Fitting a minibinder to a tetracycline repressor-like domain

How does a small helical protein cover a surface where oily side chains lie among charged and hydrogen-bonding ones? Burying nonpolar groups is generally favorable, but polar groups that lose their water need new partners. This is the problem posed by a mostly helical site on the target, a bacterial tetracycline repressor-like C-terminal domain-containing protein.

Target sequence: MAQGDPSQDAYAFLVQTCEQAIASGRFRPELQDPHEVAQILWSSRHGLVSLRIAKEHDDWVQWRDVQATATRLQDVMFTGLLRRGRASLGLT

Starting binder, 68 residues: MTAEEVAEIAEKLQNASAEELAEIAEELSEKLQELSEGSPEEFYENQALGSLVLVASLLLILKEEEEE

The binder has four helices, and helix 4 supplies much of the interface. Each step makes one or more swaps in the incumbent, the best binder design so far. All structures and binding effects here are computed predictions, and experiments might show otherwise.

Step 1. Going by the predictions, can I order alanine 10 to lysine with glutamine 47 to proline without worrying about losing binding? Result: Yes, binding is expected to improve. Position 47, early in helix 4, trades a hydrogen bond to target His46 for contact with target Ser7 and Trp42. Lys10 keeps alanine's contact with target Phe13. Proline often suits the start of a helix, though either swap could be responsible. Both are carried forward.

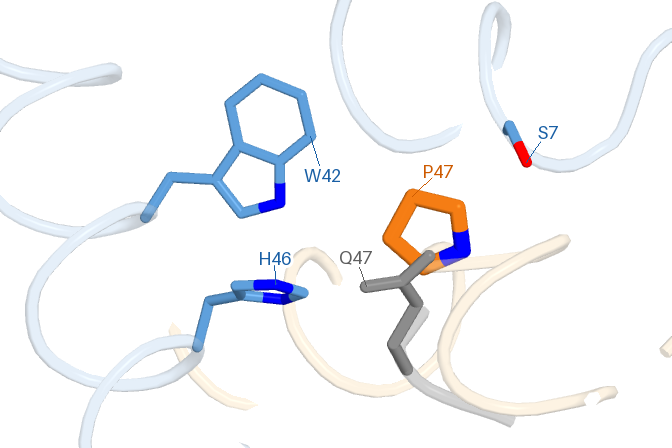
Glutamine 47 to proline, with the old side chain gray, the new one orange, and target Ser7, Trp42 and His46 blue. Throughout, dashed lines are the polar contacts of just the one model drawn; the text follows the consensus of the predictions, so the two can differ.

Step 2. Is the variant with lysine 10 to arginine, leucine 13 to histidine and leucine 62 to phenylalanine a poorer predicted binder than the incumbent? Result: Yes, it is modelled as poorer. Arg10 and His13 still meet target Phe13, and Arg10 adds a hydrogen bond to target Gln16. However, position 62 loses target Gln20, and binder Leu58 loses target Cys18 and Ala21. The rigid ring may disturb its neighbors. The incumbent stays.

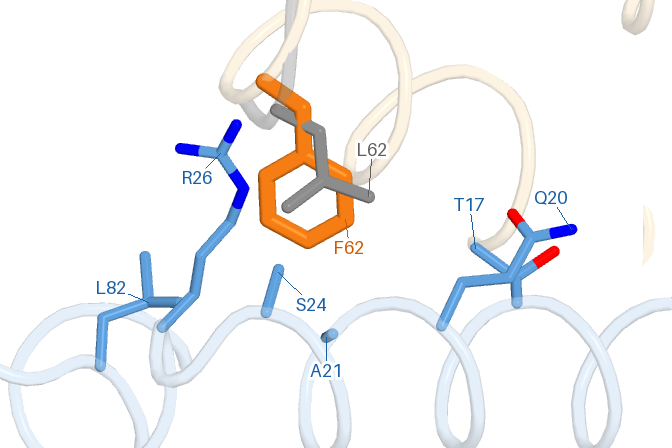
Leucine 62 to phenylalanine, with target Gln20, Ala21 and Arg26.

Step 3. Does the variant with leucine 54 to isoleucine and serine 57 to alanine lose predicted affinity? Result: No, computed affinity is about the same. In helix 4, Ile54 retains target Leu14, Leu41 and Trp42. Ala57 still rests against target Gln74 and Phe78 but lacks serine's hydrogen bond to the glutamine, suggesting that this bond is dispensable. Neither swap is kept.

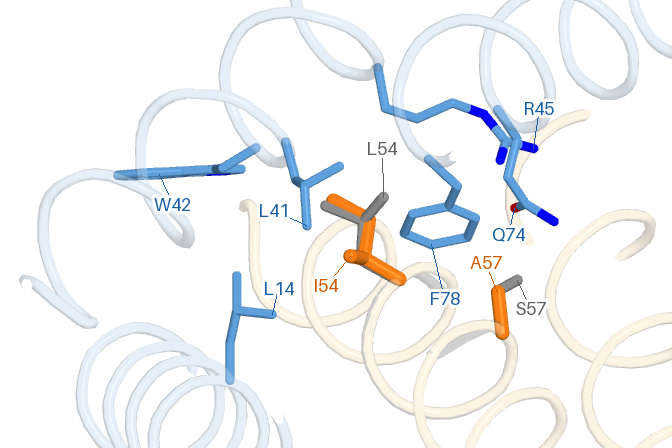
Leucine 54 to isoleucine and serine 57 to alanine, with target Leu14, Leu41, Trp42, Gln74 and Phe78.

Step 4. Do alanine 48 to valine and valine 53 to alanine leave modelled binding intact? Result: No, they are predicted to impair it. Val48 reaches beyond target Pro6 to Ser7 and Ala10, while Ala53 gives up glancing contacts with target Arg45 and Gln74. Helix 1 also loses contacts with target Pro6 and Ala10, so the larger residue 48 may crowd it. Both swaps are dropped.

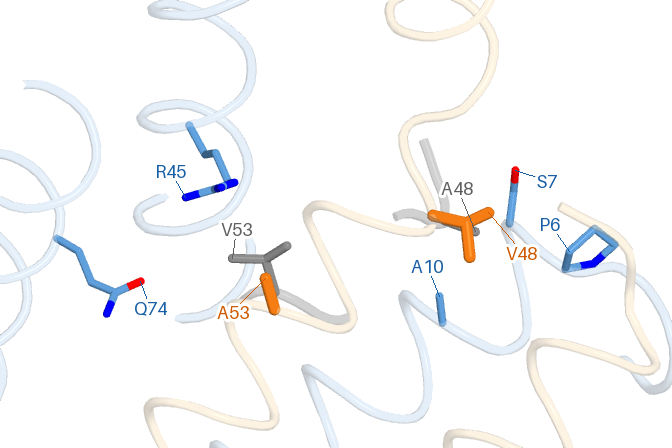
Alanine 48 to valine and valine 53 to alanine, with target Pro6, Ser7, Ala10, Arg45 and Gln74.

Step 5. Does the variant with leucine 13 to glycine, glutamate 30 to phenylalanine and isoleucine 61 to valine outperform the incumbent in predicted binding? Result: No, they are expected to perform alike. Gly13 leaves target Phe13, and Val61 keeps target Phe78 but loses Leu82. Position 30 only grazes target Gln67 either way. The lost contacts appear to cost little, and the incumbent stands.

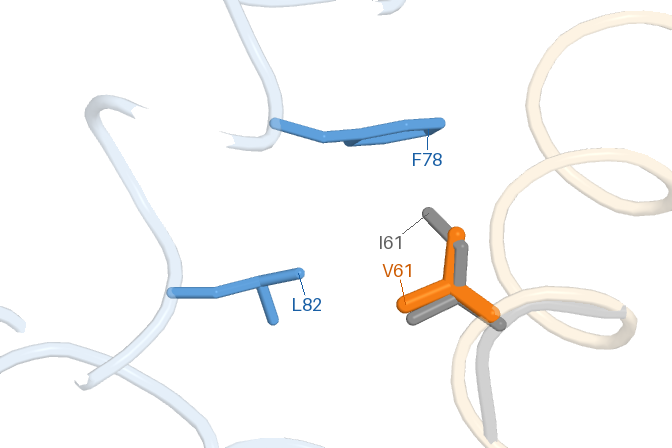
Isoleucine 61 to valine, with target Phe78 and Leu82.

Step 6. Can I order leucine 54 to isoleucine with isoleucine 61 to tryptophan and expect no loss of binding? Result: Yes, predicted binding holds steady. Ile54 adds target Arg45, and Trp61 extends from target Phe78 and Leu82 to Arg26 and Phe27. Binder Leu58 meanwhile loses target Phe27, so the large ring may partly just replace a neighbor's contact. Neither swap is adopted.

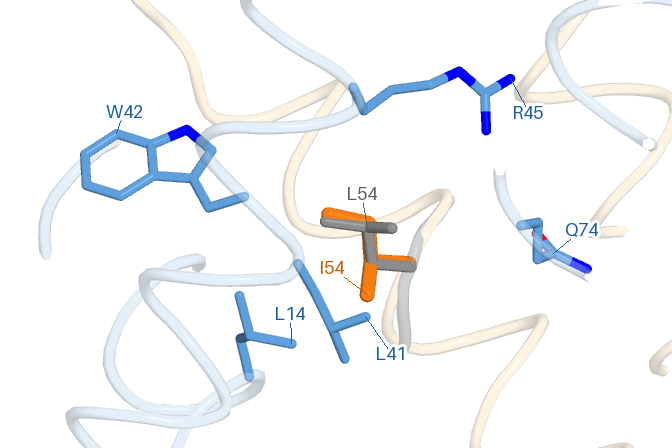
Leucine 54 to isoleucine, with target Leu14, Leu41, Trp42 and Arg45.

Step 7. Is the glutamate 65 to glutamine variant a poorer predicted binder than the incumbent? Result: No, it is modelled as equivalent. Near the end of helix 4, a salt bridge to target Arg26 becomes a hydrogen bond, and the side chains still lie together. A neutral partner apparently serves as well as a charged one. Glu65 stays.

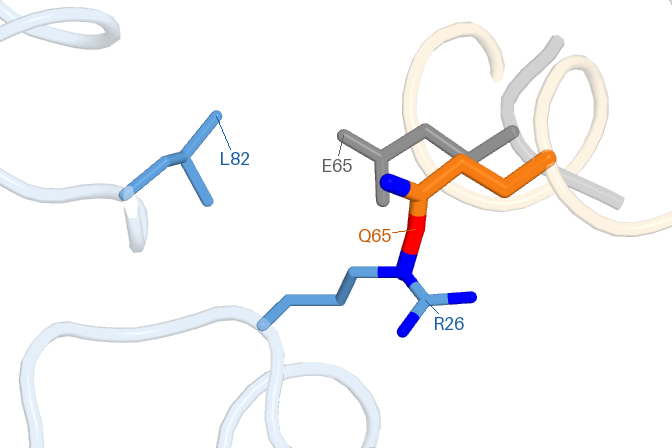
Glutamate 65 to glutamine, with target Arg26 and Leu82.

Step 8. Does the variant with glycine 50 to glutamate and isoleucine 61 to phenylalanine lose predicted affinity? Result: No, computed affinity rises. Gly50 has no lasting contact, whereas Glu50 lies against target Trp42 and His46 and hydrogen-bonds to both. Phe61 keeps target Leu82 but loses Phe78. Giving the target's ring nitrogens a partner is a plausible cause, although the swaps are not tested apart. Both join the incumbent.

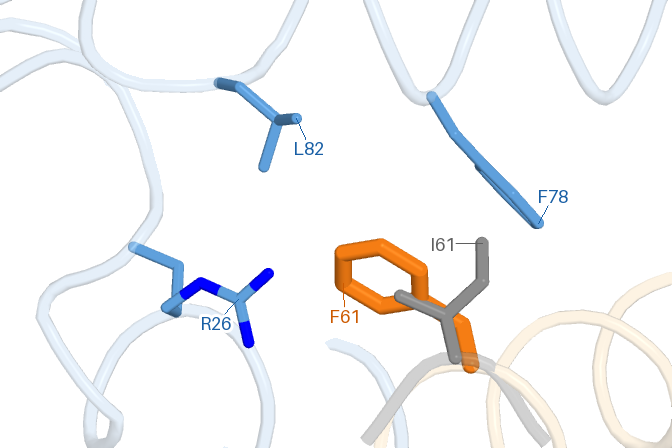
Isoleucine 61 to phenylalanine, with target Arg26, Phe78 and Leu82.

Step 9. Do tyrosine 44 to glutamate and glutamate 65 to tryptophan leave modelled binding intact? Result: No, predicted binding suffers. Tyr44 in helix 3 covers target His46, Ser50 and Ile53, and glutamate holds none of them. Trp65 still meets target Arg26 but cannot form a salt bridge. Since step 7 tolerates losing that bridge, the missing tyrosine ring is a reasonable suspect. The incumbent stays.

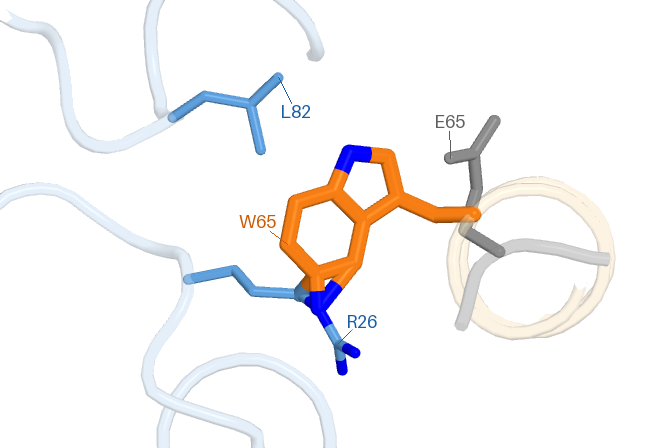
Glutamate 65 to tryptophan, with target Arg26 and Leu82.

Step 10. Is the variant with methionine 1 to leucine and serine 36 to valine expected to outperform the incumbent? Result: No, it underperforms in predicted binding. Position 1 only brushes target Pro6 in either form. Val36 in helix 2 keeps target Ile53 and adds Val49, while binder Ser29 loses its hydrogen bond to target Arg45. These mixed changes do not clearly explain the decline. Neither swap is kept.

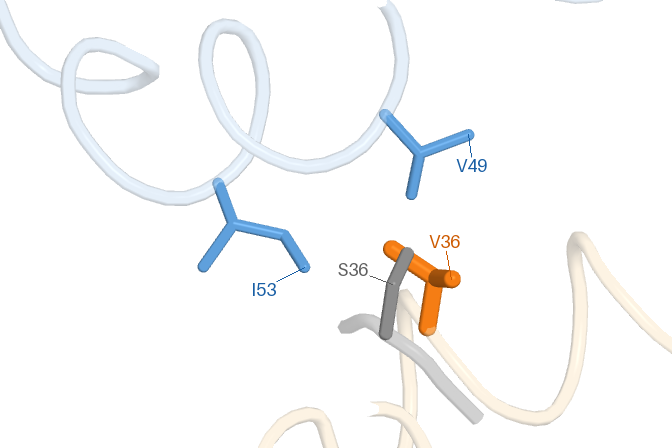
Serine 36 to valine, with target Val49 and Ile53.

Step 11. Can I order glutamate 65 to aspartate with glutamate 67 to aspartate without expecting weaker binding? Result: Yes, binding is predicted to hold steady. The shorter Asp65 no longer lies along target Arg26 but preserves the salt bridge, and position 67 has no stable target contact before or after. The incumbent is unchanged.

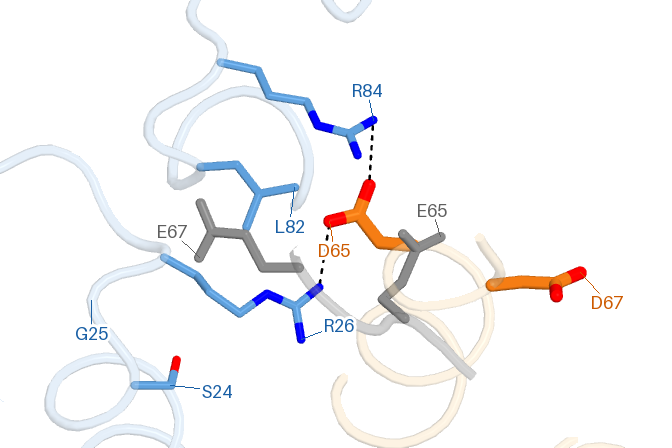
Glutamate 65 to aspartate and glutamate 67 to aspartate, with target Arg26, Leu82 and Arg84.

Step 12. Is the valine 55 to alanine variant a poorer predicted binder than the incumbent? Result: No, computed binding is equivalent. In the middle of helix 4, alanine still reaches target Phe13 and Leu14. Binder Leu59 also gains contact with that phenylalanine, perhaps compensating for the lost bulk. Val55 remains.

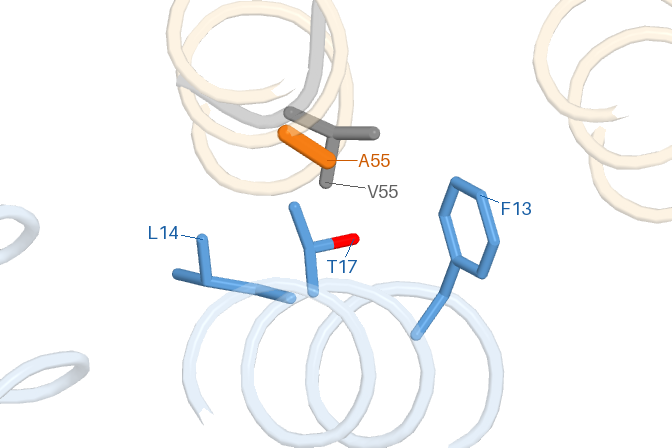
Valine 55 to alanine, with target Phe13, Leu14 and Thr17.

Step 13. Does the variant with alanine 3 to methionine, leucine 32 to aspartate and leucine 59 to lysine lose predicted affinity? Result: No, it is expected to gain affinity. Met3 in helix 1 keeps target Gly4 and Pro6 and adds Asp5 and Asp9. Asp32 in helix 2 turns a nonpolar contact with target Arg45 into a salt bridge, and Lys59 retains target Thr17. Binder Lys10 also pairs with target Asp9. Longer reach and matched charges may both contribute, and all three swaps are carried forward.

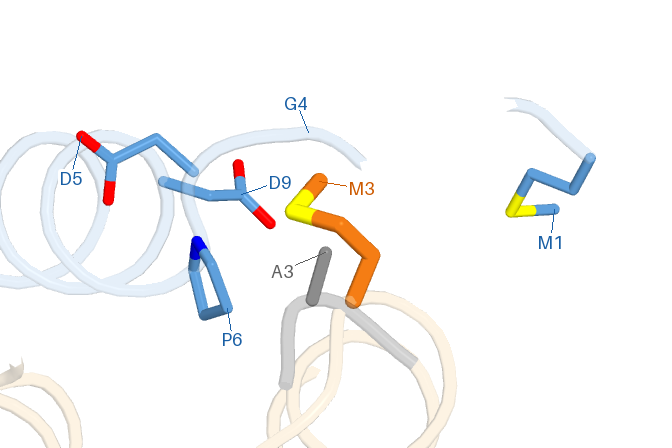
Alanine 3 to methionine, with target Gly4, Asp5, Pro6 and Asp9.

Step 14. Do methionine 3 to aspartate and tyrosine 44 to valine leave modelled binding intact? Result: No, they are predicted to weaken it. Asp3 loses target Asp5 and Asp9, whose like charges may repel it. Val44 loses target Ile53 and only skims His46. As in step 9, removing the tyrosine accompanies a decline without being isolated as its cause. Both swaps are discarded.

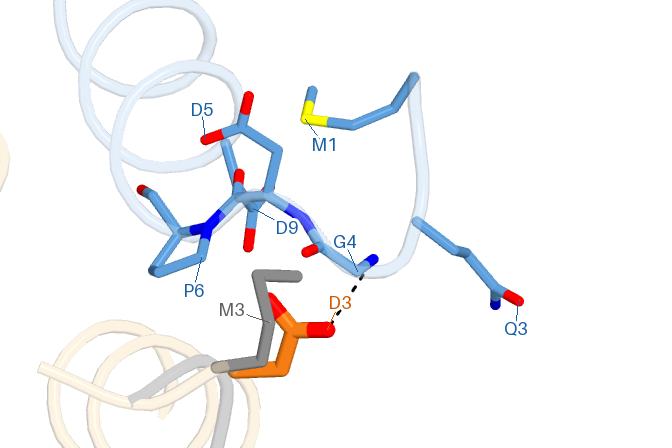
Methionine 3 to aspartate, with target Gly4, Asp5, Pro6 and Asp9.

Step 15. Does the serine 51 to leucine variant outperform the incumbent in predicted binding? Result: Yes, it is modelled as the better binder. Ser51 in helix 4 meets only target Ala10, while leucine also reaches Tyr11 and Trp42. This lone swap earns the credit, probably by filling space beside the aromatic rings with nonpolar surface. Leu51 joins the incumbent.

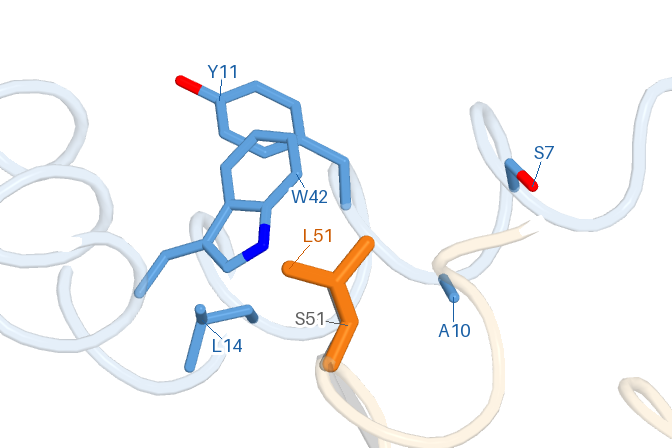
Serine 51 to leucine, with target Ala10, Tyr11 and Trp42.

Step 16. Can I order leucine 51 to glutamate with leucine 52 to valine and expect no loss of binding? Result: No, predicted binding drops sharply. Glu51 keeps leucine's neighbors and hydrogen-bonds to target Ser7 and the Tyr11 backbone, but those bonds probably cannot repay the cost of burying a charge. The shorter Val52 also nearly loses target Ala10. The incumbent stays.

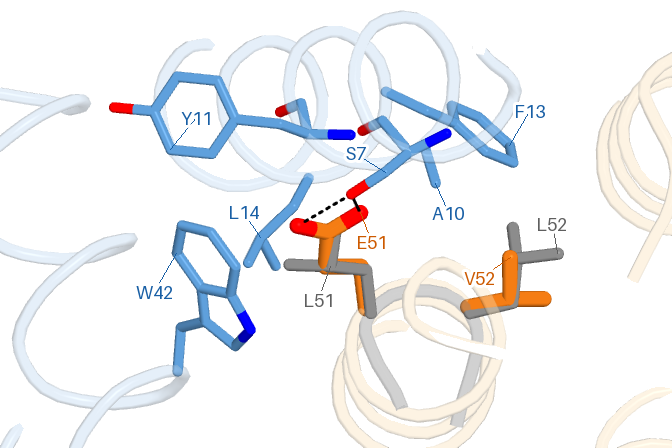
Leucine 51 to glutamate and leucine 52 to valine, with target Ser7, Ala10, Tyr11 and Trp42.

Step 17. Is the variant with leucine 62 to methionine and glutamate 65 to leucine a poorer predicted binder than the incumbent? Result: No, it is predicted to be a better one. Met62 settles against target Ala21 and Phe27, which the incumbent's leucine only grazes. Glu65 by now rests on target Leu82 without its salt bridge, and Leu65 touches both that leucine and target Arg26. Closer nonpolar contact at this end of helix 4 may explain the gain. Both swaps are kept.

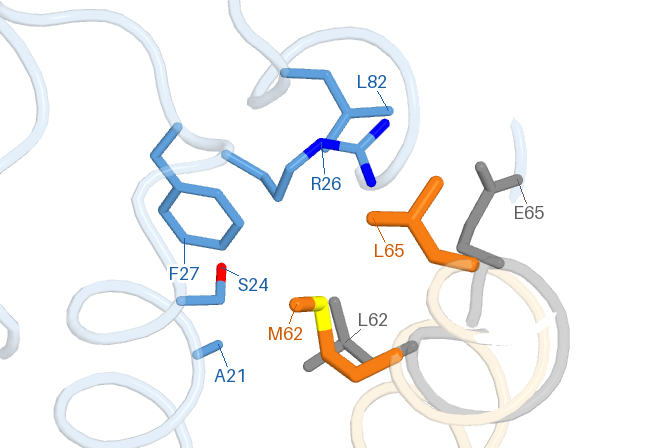
Leucine 62 to methionine and glutamate 65 to leucine, with target Ala21, Arg26, Phe27 and Leu82.

Step 18. Does the variant with serine 57 to glycine and phenylalanine 61 to leucine lose predicted affinity? Result: No, computed affinity is essentially preserved. Gly57 gives up the hydrogen bond to target Gln74, and Leu61 keeps target Phe78 while losing Leu82. This echoes the tolerance seen in steps 3 and 5. Neither swap is adopted.

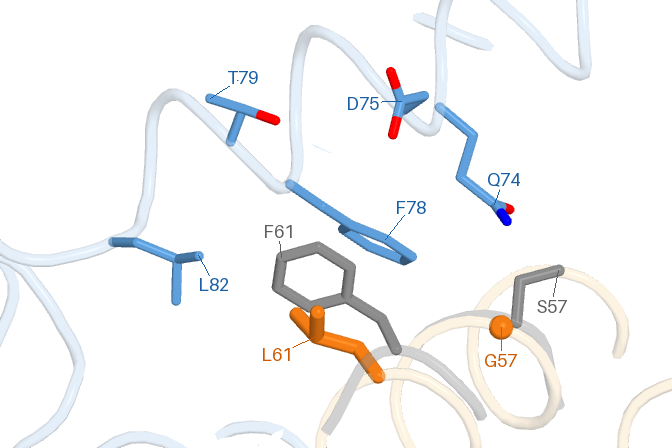
Serine 57 to glycine and phenylalanine 61 to leucine, with target Gln74, Phe78 and Leu82.

Step 19. Do leucine 51 to tryptophan and leucine 65 to phenylalanine leave modelled binding intact? Result: No, they are predicted to impair it severely. Trp51 adds target Ser7 and Leu14, but binder Pro47 loses target Ser7 and Trp42, suggesting that the ring overfills the space. Phe65 keeps target Leu82 and exchanges packing against Arg26 for a backbone hydrogen bond, so it may share the blame. Both swaps are dropped.

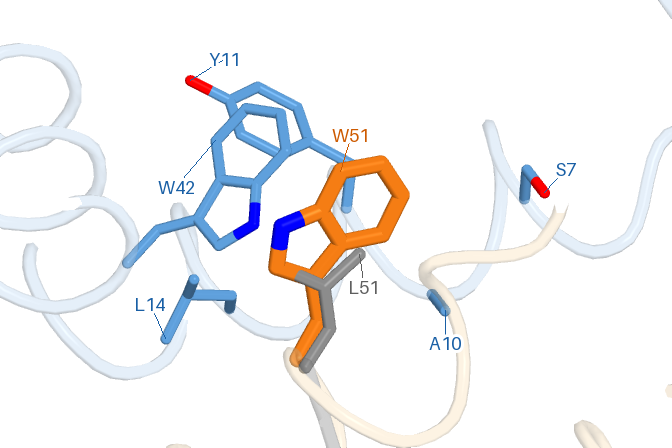
Leucine 51 to tryptophan, with target Ser7, Ala10, Tyr11, Leu14 and Trp42.

The best design is the incumbent from step 17, which also carries the swaps of steps 1, 8, 13 and 15. It is predicted to bind far better than the starting design, and its interface is modelled with confidence.

Final sequence: MTMEEVAEIKEKLQNASAEELAEIAEELSEKDQELSEGSPEEFYENPALELLVLVASLKLFMKELEEE

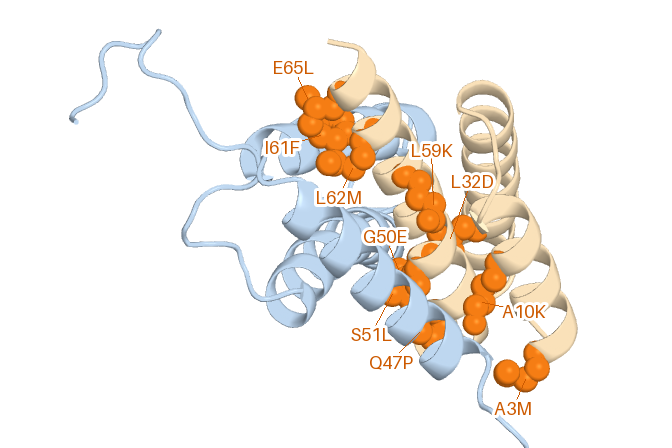
The final complex, with the target pale blue, the binder pale orange, and side chains that differ from the start as orange spheres.

What does this target want from a binder? The predictions favor a largely nonpolar face on helix 4, with Leu54 against target Leu14, Leu41 and Trp42, and Leu58 against target Thr17, Cys18 and Phe78. The clearest preference is for a medium-sized nonpolar residue, leucine, at binder position 51, beside target Tyr11 and Trp42. Evidence from combined swaps supports Pro47 at one end of the helix and Met62 and Leu65 at the other. Outside it, the favored designs place a long, uncharged Met3 along the target's amino terminus and aromatic Tyr44 over target His46 and Ile53.

The predictions also favor charges that have specific partners, again on evidence from combined swaps: binder Glu50 with target Trp42 and His46, binder Asp32 with target Arg45, and binder Lys10 with target Asp9. Binder positions 55 and 57 tolerate smaller residues, and 61 accepts a range of nonpolar sizes.

The predictions argue most strongly against designs with glutamate or tryptophan at binder position 51. They also disfavor those that remove the ring at 44, enlarge 48, put phenylalanine at 62 or place an acid at 3 near the target's aspartates, though each of these comes with other swaps. An added contact appears most useful when it suits the local chemistry and leaves neighboring contacts in place.